Redesigning a helical minibinder for a bacterial nucleotidyl transferase domain protein

The target is a bacterial polymerase nucleotidyl transferase domain-containing protein.

Target sequence: MVDANVIELIKKYLNELKLNGIEISKAILFGSYARAEQHKNSDIDLLLISPLFDNGSNKYAGKIWQLTKVSNYKIEPIAVGEKRFKEDDVSPLLEIARIEGIEISFP

Starting binder sequence: NELTEIIIKEASKLYEKFIRKVDKIYKKIVKFLKKKSSSSKTKEIIEILRKIVLIIYYVYRKALKFFIKFIDELEQ

The two are predicted to dock like this:
Amino acid sequence: MVDANVIELIKKYLNELKLNGIEISKAILFGSYARAEQHKNSDIDLLLISPLFDNGSNKYAGKIWQLTKVSNYKIEPIAVGEKRFKEDDVSPLLEIARIEGIEISFP
Amino acid sequence: NELTEIIIKEASKLYEKFIRKVDKIYKKIVKFLKKKSSSSKTKEIIEILRKIVLIIYYVYRKALKFFIKFIDELEQ
């Protein structure tokens, strides 16, 4: 079970994205926190899936990274379109997210 | 301030373009290698490439995060 404090931090970040016009359809925690191998200084690896990113996430890149300050920069986001997440079975980070990832409920 | 936002936006855009290019190159190489052979040696080479790509992602994500934190701290 993922630490409740980490889940609340992720939800806070997702809310900040929404308030800034970036609505996420699915968020997946992966990496050390998903494997329960995290330590005090581990980053929170978070996959952000949204149709807004289907033509690339470049337009939103600044806000996505800026708003990680609500997590004291612990969240490291990866933005991906819904089409790519469904269709791309080769990309290493997407593979990891599918295998070990934990979907974050929100609201 | 507006200058800080512009700097972070442009750095983030460059980062995302670079990561997408690395990902596309990786996919092309994997496709080429699989087309040529399905041997255990080919699978090992693909695994090494996968690790290299993951290291590149890790290093560049850390670099961007560090840069953003530095720029935000200068604003203070």

All structures and shifts in binding described here are computed predictions, and none was checked by experiment.

1. The first trial was E16N + V53T. Glu16, in the binder's first helix, hydrogen-bonded to target Ser57 and lay against Ala61; Val53, in the second helix, touched target Pro92. Predicted binding was essentially unchanged, and the starting design was retained. Asn16 hydrogen-bonded to target Asn58 instead, while Thr53, similar in shape to valine, stayed on Pro92. One polar contact may simply have replaced another.

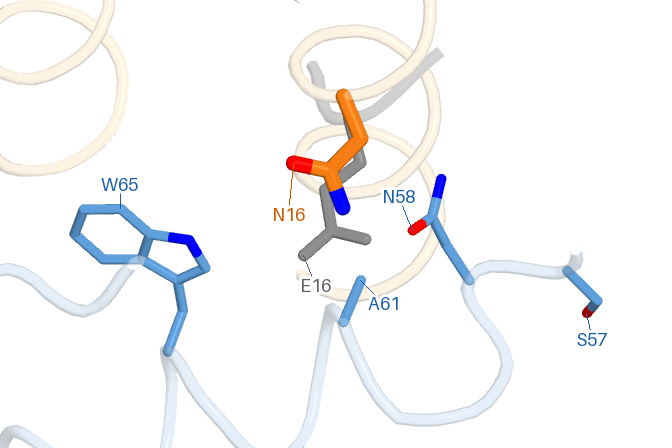
E16N near target Ser57, Asn58, Ala61 and Trp65, with the old side chain gray, the new one orange and target residues blue. These views use one predicted model apiece and draw its polar contacts as dashes; the description keeps to bonds found in a majority of the models.

2. In K17S + R50E + Y57F + K65R, binder Lys17 had only grazed target Asn58. On the second helix, Arg50 and Tyr57 shared target Pro92, with Arg50 also pairing with Glu95 and Tyr57 touching Leu93; Lys65 formed salt bridges to target Asp43 and Glu76. The variant underperformed in silico and was dropped. Arg65 preserved those bridges, but Glu50 lost the target's Glu95 and Phe57 lost Pro92, either of which could have contributed.

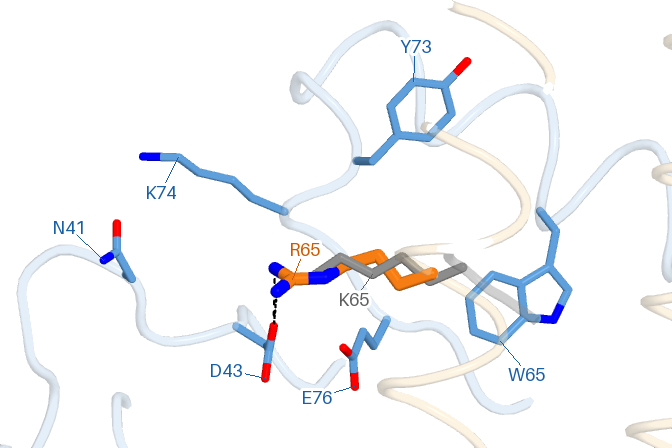
K65R with target Asp43, Tyr73 and Glu76.

3. Next came E16W + V53Y + K62N + D72Y. Besides Glu16 and Val53, this replaced second-helix Lys62, which paired with target Asp43 and Glu76, and Asp72, which hydrogen-bonded to target Tyr73. The predicted effect was neutral, so nothing was kept. Trp16 rested on target Asn58, Tyr53 reached both Pro92 and Leu93, and Tyr72 met the target's Tyr73, while Asn62 formed no salt bridge. Added aromatic packing may have offset the lost polar interactions.

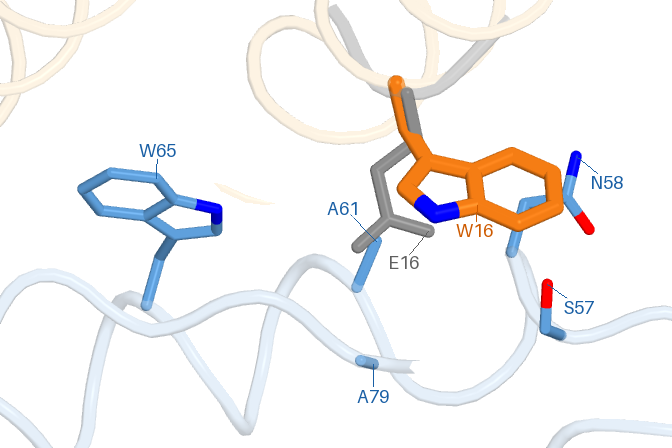
E16W with target Ser57, Asn58 and Ala61.

4. Y15F + Y26S + R50W + Y57V replaced Arg50 and three binder tyrosines. In the first helix, Tyr15 touched target Trp65 and Tyr26 covered Val90 and Pro92; Tyr57 lay on target Pro92 and Leu93. Predicted binding was greatly reduced, and the set was discarded. Phe15 kept its contact, but Ser26 scarcely reached target Pro92, Val57 touched only Leu93, and Trp50 lay against Glu95 without a salt bridge. Removing two rings from around the proline probably left a nonpolar patch poorly covered.

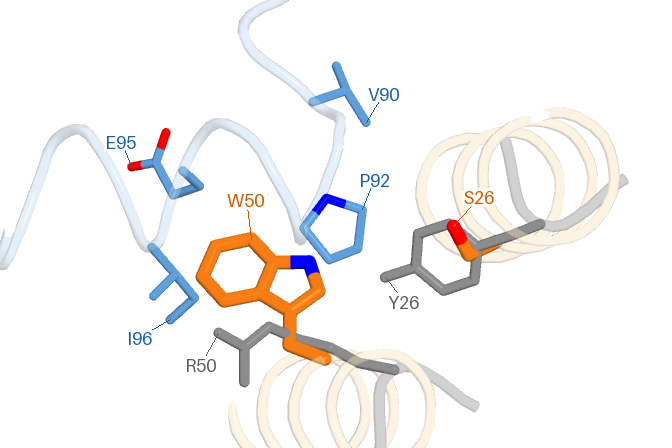
R50W and Y26S with target Val90, Pro92 and Glu95.

5. K9F + E16Q altered the first helix, where Lys9 brushed target Gly62 and Glu16 bonded to Ser57. The predicted effect was negative, leaving the starting design in place. Phe9 lay against target Lys59, and Gln16 touched Asn58 without a hydrogen bond. Elsewhere, binder Tyr15 left target Trp65, and binder Asp23 lost its hydrogen bond to Ser91. The new packing apparently did not repay these losses.

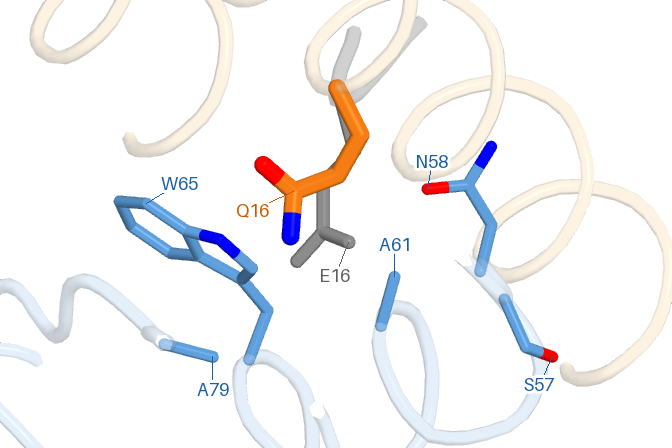
E16Q with target Ser57, Asn58 and Ala61.

6. The next trial combined S12A + K31S + Y58K + D72L. First-helix Ser12 touched target Ala61, and second-helix Asp72 bonded to target Tyr73; binder Lys31 and Tyr58 had no persistent contact. This variant outperformed the start in silico and became the best design so far, with all four changes carried forward. Lys58 formed salt bridges with target Asp43, Asp45 and Glu76, an acidic cluster well suited to a flexible, positive side chain. Ala12 added contact with target Trp65, Leu72 lay against Gln66 and Tyr73, and Ser31 stayed out of contact. Binder Glu16 also switched its hydrogen bond to target Asn58. Charge pairing and nonpolar packing may both have helped, but their shares could not be separated.

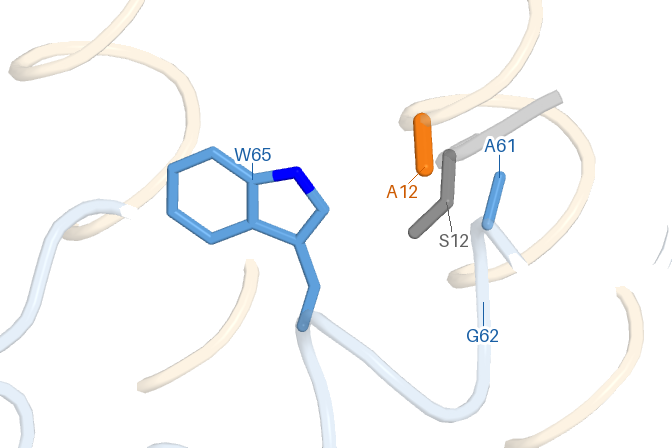
S12A with target Ala61, Gly62 and Trp65.

7. In K13Q + E16Q + E47A + L72Q, first-helix Lys13 had skimmed target Ser57, Asn58 and Ala61, and Glu16 had bonded to Asn58. Binder Glu47 had no lasting partner, and Leu72 touched target Gln66 and Tyr73. Predicted binding stayed level with the best design so far, which was retained. Gln13 and Gln16 hydrogen-bonded to target Asn58, Gln72 did so to Tyr73 and the Gln66 backbone, and Ala47 made no contact. Such bonds may gain little when they merely replace bonds to water.

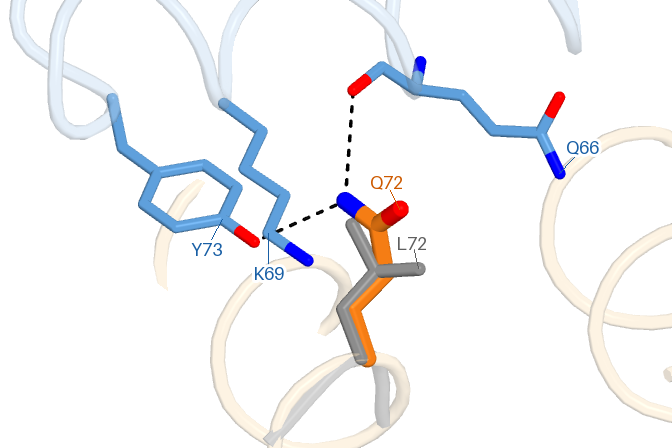
L72Q with target Gln66, Lys69 and Tyr73.

8. A12G + K58R revisited binder Ala12, seated against target Ala61 and Trp65, and Lys58, paired with the acidic cluster. The variant was predicted to bind much worse and was rejected. Gly12 hardly touched the target, and Arg58 held no stable contact despite keeping the positive charge. Glycine removes a packing methyl group and tends to destabilize helices, while arginine's broader tip may not have fitted where lysine did. Either could explain the decline.

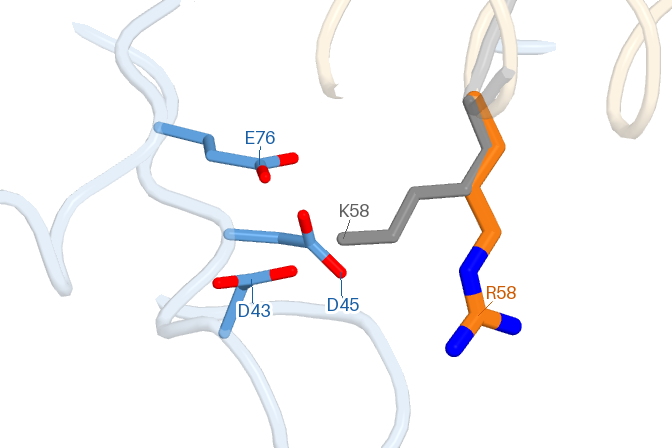
K58R with target Asp43, Asp45 and Glu76.

9. I8Y + D23E enlarged two first-helix residues. Ile8 touched target Gly62, while Asp23 formed a salt bridge with target Arg84 and a hydrogen bond with Ser91. The predicted effect was strongly negative, and neither change was kept. Tyr8 spread onto target Trp65 and Gln66, and Glu23 retained both polar interactions, although near the like-charged Asp88. However, binder Leu54 lost target Pro92 and binder Lys58 lost Glu76. The larger side chains may have disturbed the seating of the second helix.

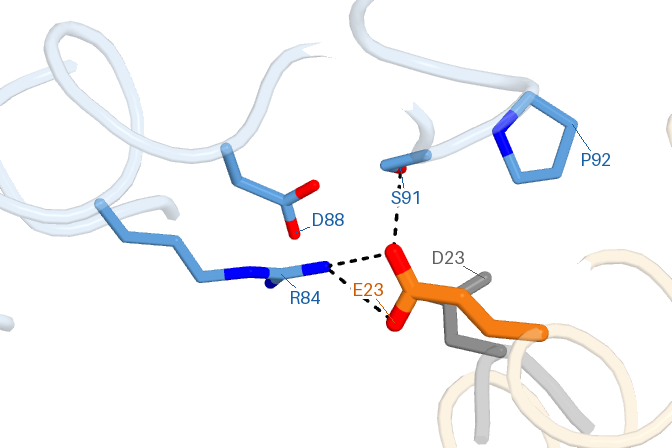
D23E with target Arg84, Asp88, Ser91 and Pro92.

10. E16I + K27I + L54E + E73Y spanned both helices. Glu16 bonded to target Asn58, and Lys27 paired with target Asp88 and touched Val90. Leu54 sat among target Pro92, Leu93 and Ile96, while binder Glu73 just brushed the target's Tyr73. The variant fell far short in silico and was set aside. The isoleucines kept some packing but lost the polar interactions, and the new tyrosine found no stable partner. Glu54 paired with target Arg35 but approached the negative Glu100 and left Pro92 and Leu93. Placing a charge on this hydrophobic patch was a likely cost.

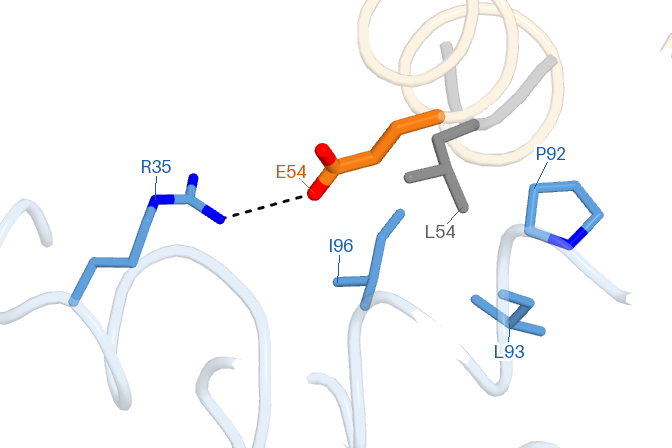
L54E with target Arg35, Pro92, Leu93 and Ile96.

11. A12Y + L54Y + R61Y + I68F introduced four aromatic rings. Binder Ala12 and second-helix Arg61 and Ile68 all touched target Trp65; Arg61 also paired with Asp45 and Glu76, and Leu54 occupied the hydrophobic patch. Predicted binding dropped sharply, so the best design so far stood. Tyr54 reached target Phe30 and Asp45 but left Pro92, and Phe68 stayed on Trp65. Tyr12 and Tyr61 both lost Trp65, and Tyr61 could form no salt bridge. Arginine probably suited this site by offering both a packing surface and a charge.

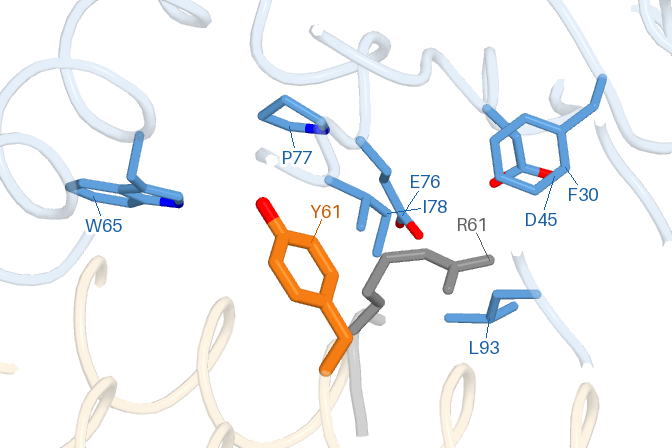
R61Y with target Asp45, Trp65, Glu76 and Ile78.

12. K13Q + K27G replaced two first-helix lysines: Lys13, loosely near target Asn58, and Lys27, which paired with target Asp88 and touched Val90. Predicted binding was improved, and both changes entered the new best design so far. Gln13 hydrogen-bonded to the backbone of target Asn58, binder Ile8 gained contact with target Gln66, and Gly27 had almost no contact. The contacts did not fully explain the gain, since a salt bridge was lost and the same Gln13 bond had accompanied no net benefit in trial 7.

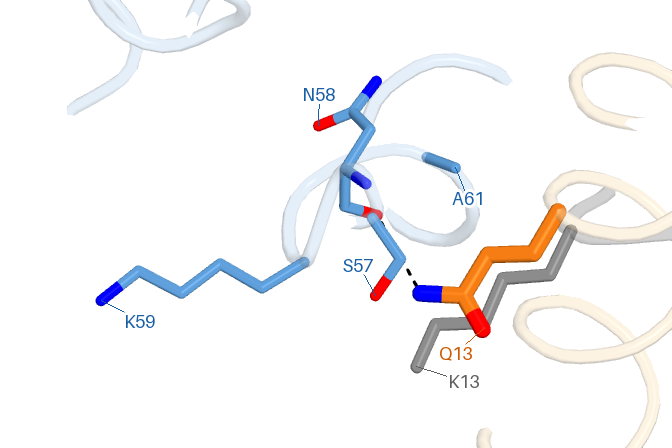
K13Q with target Ser57, Asn58 and Ala61.

13. In K9M + Y26W + Y57W + L72V, binder Lys9 had touched target Lys59, Tyr26 had covered Val90 and Pro92, Tyr57 had met Leu93, and Leu72 had reached Gln66 and Tyr73. The variant underperformed badly in silico and was not adopted. Met9 moved to target Gly62, both tryptophans touched Pro92, and Trp26 bonded to the Val90 backbone. The shorter Val72 nearly lost the target, and binder Ile19 left target Leu93. The bulky rings may have fitted poorly, though lost contact at position 72 could also have mattered.

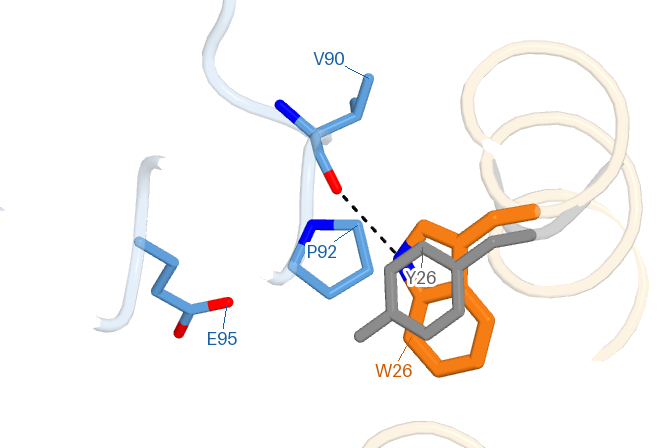
Y26W with target Val90, Pro92 and Glu95.

14. I19M + L54M changed one residue in each helix. Both had touched target Leu93, with Leu54 also contacting Pro92 and Ile96. No appreciable effect on binding was predicted, and the changes were not kept. Met54 reproduced the leucine's contacts, whereas Met19 only grazed target Ile78. A flexible nonpolar chain thus seemed acceptable at position 54.

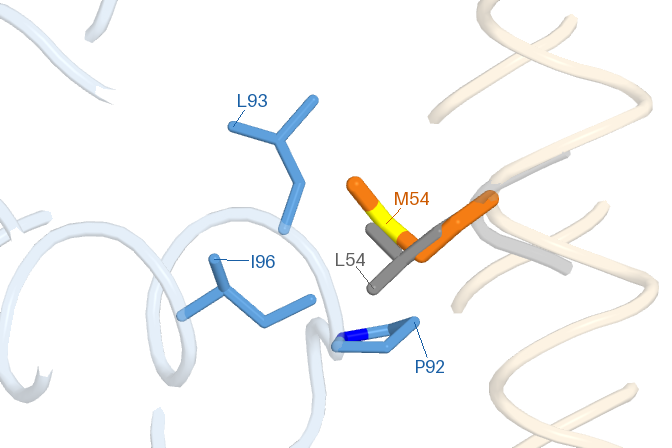
L54M with target Pro92, Leu93 and Ile96.

15. Q13M + I19V replaced binder Gln13, bonded to the target's Asn58 backbone, and Ile19, which touched target Leu93. The variant performed about equally in silico, and the best design so far remained. Met13 lost the hydrogen bond and Val19 scarcely reached Leu93, suggesting that neither contact was essential.

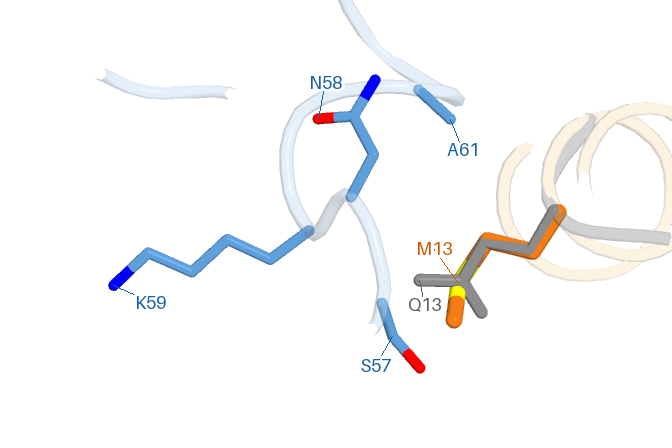
Q13M with target Ser57, Asn58 and Ala61.

16. In E16D + D23L + K62E + I68V, binder Glu16 had bonded to target Asn58, Asp23 to Arg84 and Ser91, and Lys62 to Asp43, while Ile68 touched target Trp65. The variant was predicted to bind worse and was dropped. Val68 kept its contact, but Asp16 and Leu23 lost their polar interactions, and Glu62 brought negative charge close to target Asp43 and Glu76. Repulsion there probably added to the cost of the missing bonds.

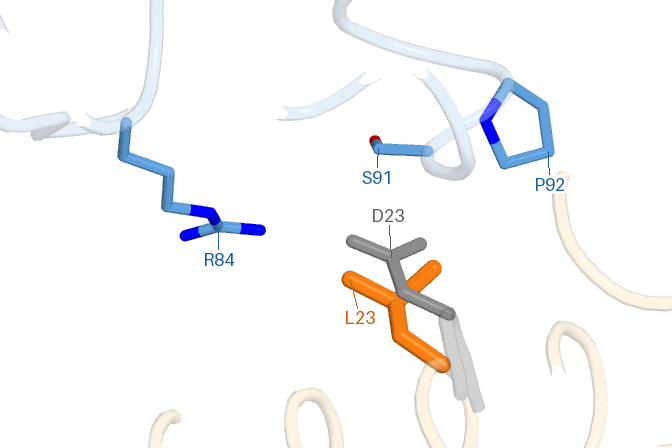
D23L with target Arg84, Ser91 and Pro92.

17. K9Q + R50E replaced binder Lys9, against target Lys59, and Arg50, which in this design touched target Pro92 without a salt bridge. Predicted binding was about unchanged, so neither was carried forward. Gln9 hydrogen-bonded to the target backbone at Asn58, Ala61 and Gly62, while Glu50 drew away from Pro92. Binder Ala12 and Val53 also lost packing, so gains and losses may have cancelled.

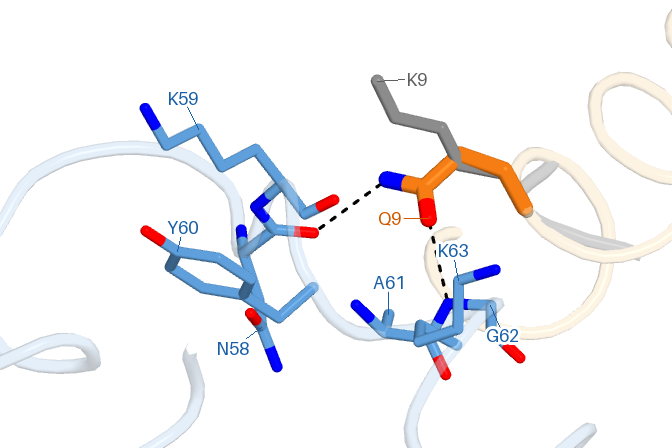
K9Q with target Asn58, Lys59, Ala61 and Gly62.

18. E16N + Y26L altered binder Glu16, bonded to target Asn58, and Tyr26, lying over target Val90 and Pro92. The predicted effect was large and negative, and the pair was rejected. Asn16 kept the hydrogen bond, but Leu26 left Val90 and hardly reached Pro92. Binder Ala12, Ile19 and Leu54 lost contacts with target Trp65, Leu93 and Pro92, respectively. Because E16N had been tolerated in trial 1, albeit in another background, losing the tyrosine was the likelier cause.

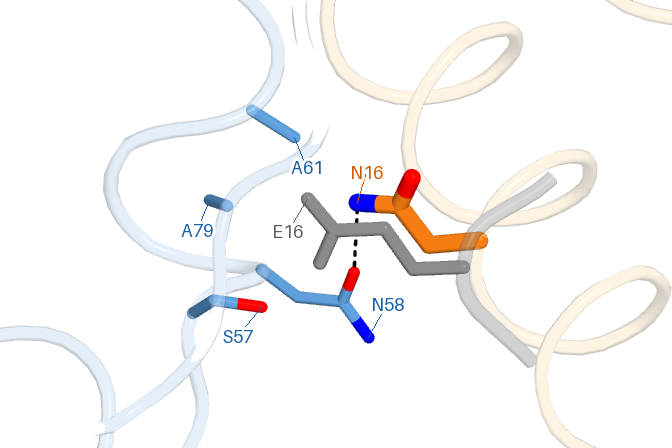
E16N with target Ser57, Asn58 and Ala61.

19. E16N + Y26F addressed the same binder residues, Glu16 at target Asn58 and Tyr26 at Val90 and Pro92, this time removing only the tyrosine's hydroxyl. Predicted binding was greatly reduced, and the changes were discarded. Asn16 again bonded to Asn58, Phe26 only skimmed Pro92, and the same packing was lost elsewhere. A ring alone apparently did not suffice, although the contacts revealed no bond for the hydroxyl and a contribution from E16N could not be excluded.

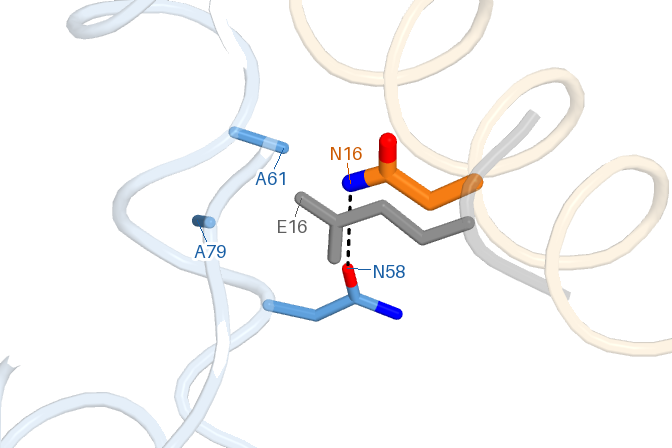
E16N with target Asn58, Ala61 and Ala79.

The best design overall came from trial 12 and carried S12A + K13Q + K27G + K31S + Y58K + D72L. It was predicted to bind better than the start, with a confidently modelled interface.

Final binder sequence: NELTEIIIKEAAQLYEKFIRKVDKIYGKIVSFLKKKSSSSKTKEIIEILRKIVLIIYKVYRKALKFFIKFILELEQ

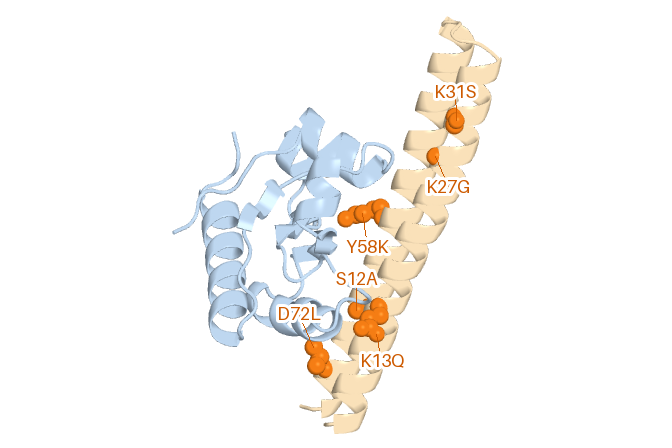
The final complex, with the target pale blue, the binder pale orange and side chains that differ from the start as orange spheres.

For this target, the predictions favor positive side chains facing its Asp43, Asp45 and Glu76, supplied by binder Lys58, Arg61, Lys62 and Lys65. They favor covering target Val90, Pro92, Leu93 and Ile96 with binder Tyr26, Tyr57 and a leucine or methionine at 54. Target Trp65 was met by the small Ala12, by Arg61 and by the aliphatic Leu64 and Ile68, while binder Asp23 suited target Arg84 and Ser91. Binder positions 13, 19, 50, 53 and 72 appeared more permissive.

Since every trial combined changes, the cautions are inferences. The predictions argue against replacing binder Tyr26, placing acidic residues at 54 or 62, exchanging Lys58 for arginine or Arg61 for tyrosine, putting glycine or a large ring at 12, and enlarging Ile8 and Asp23 together.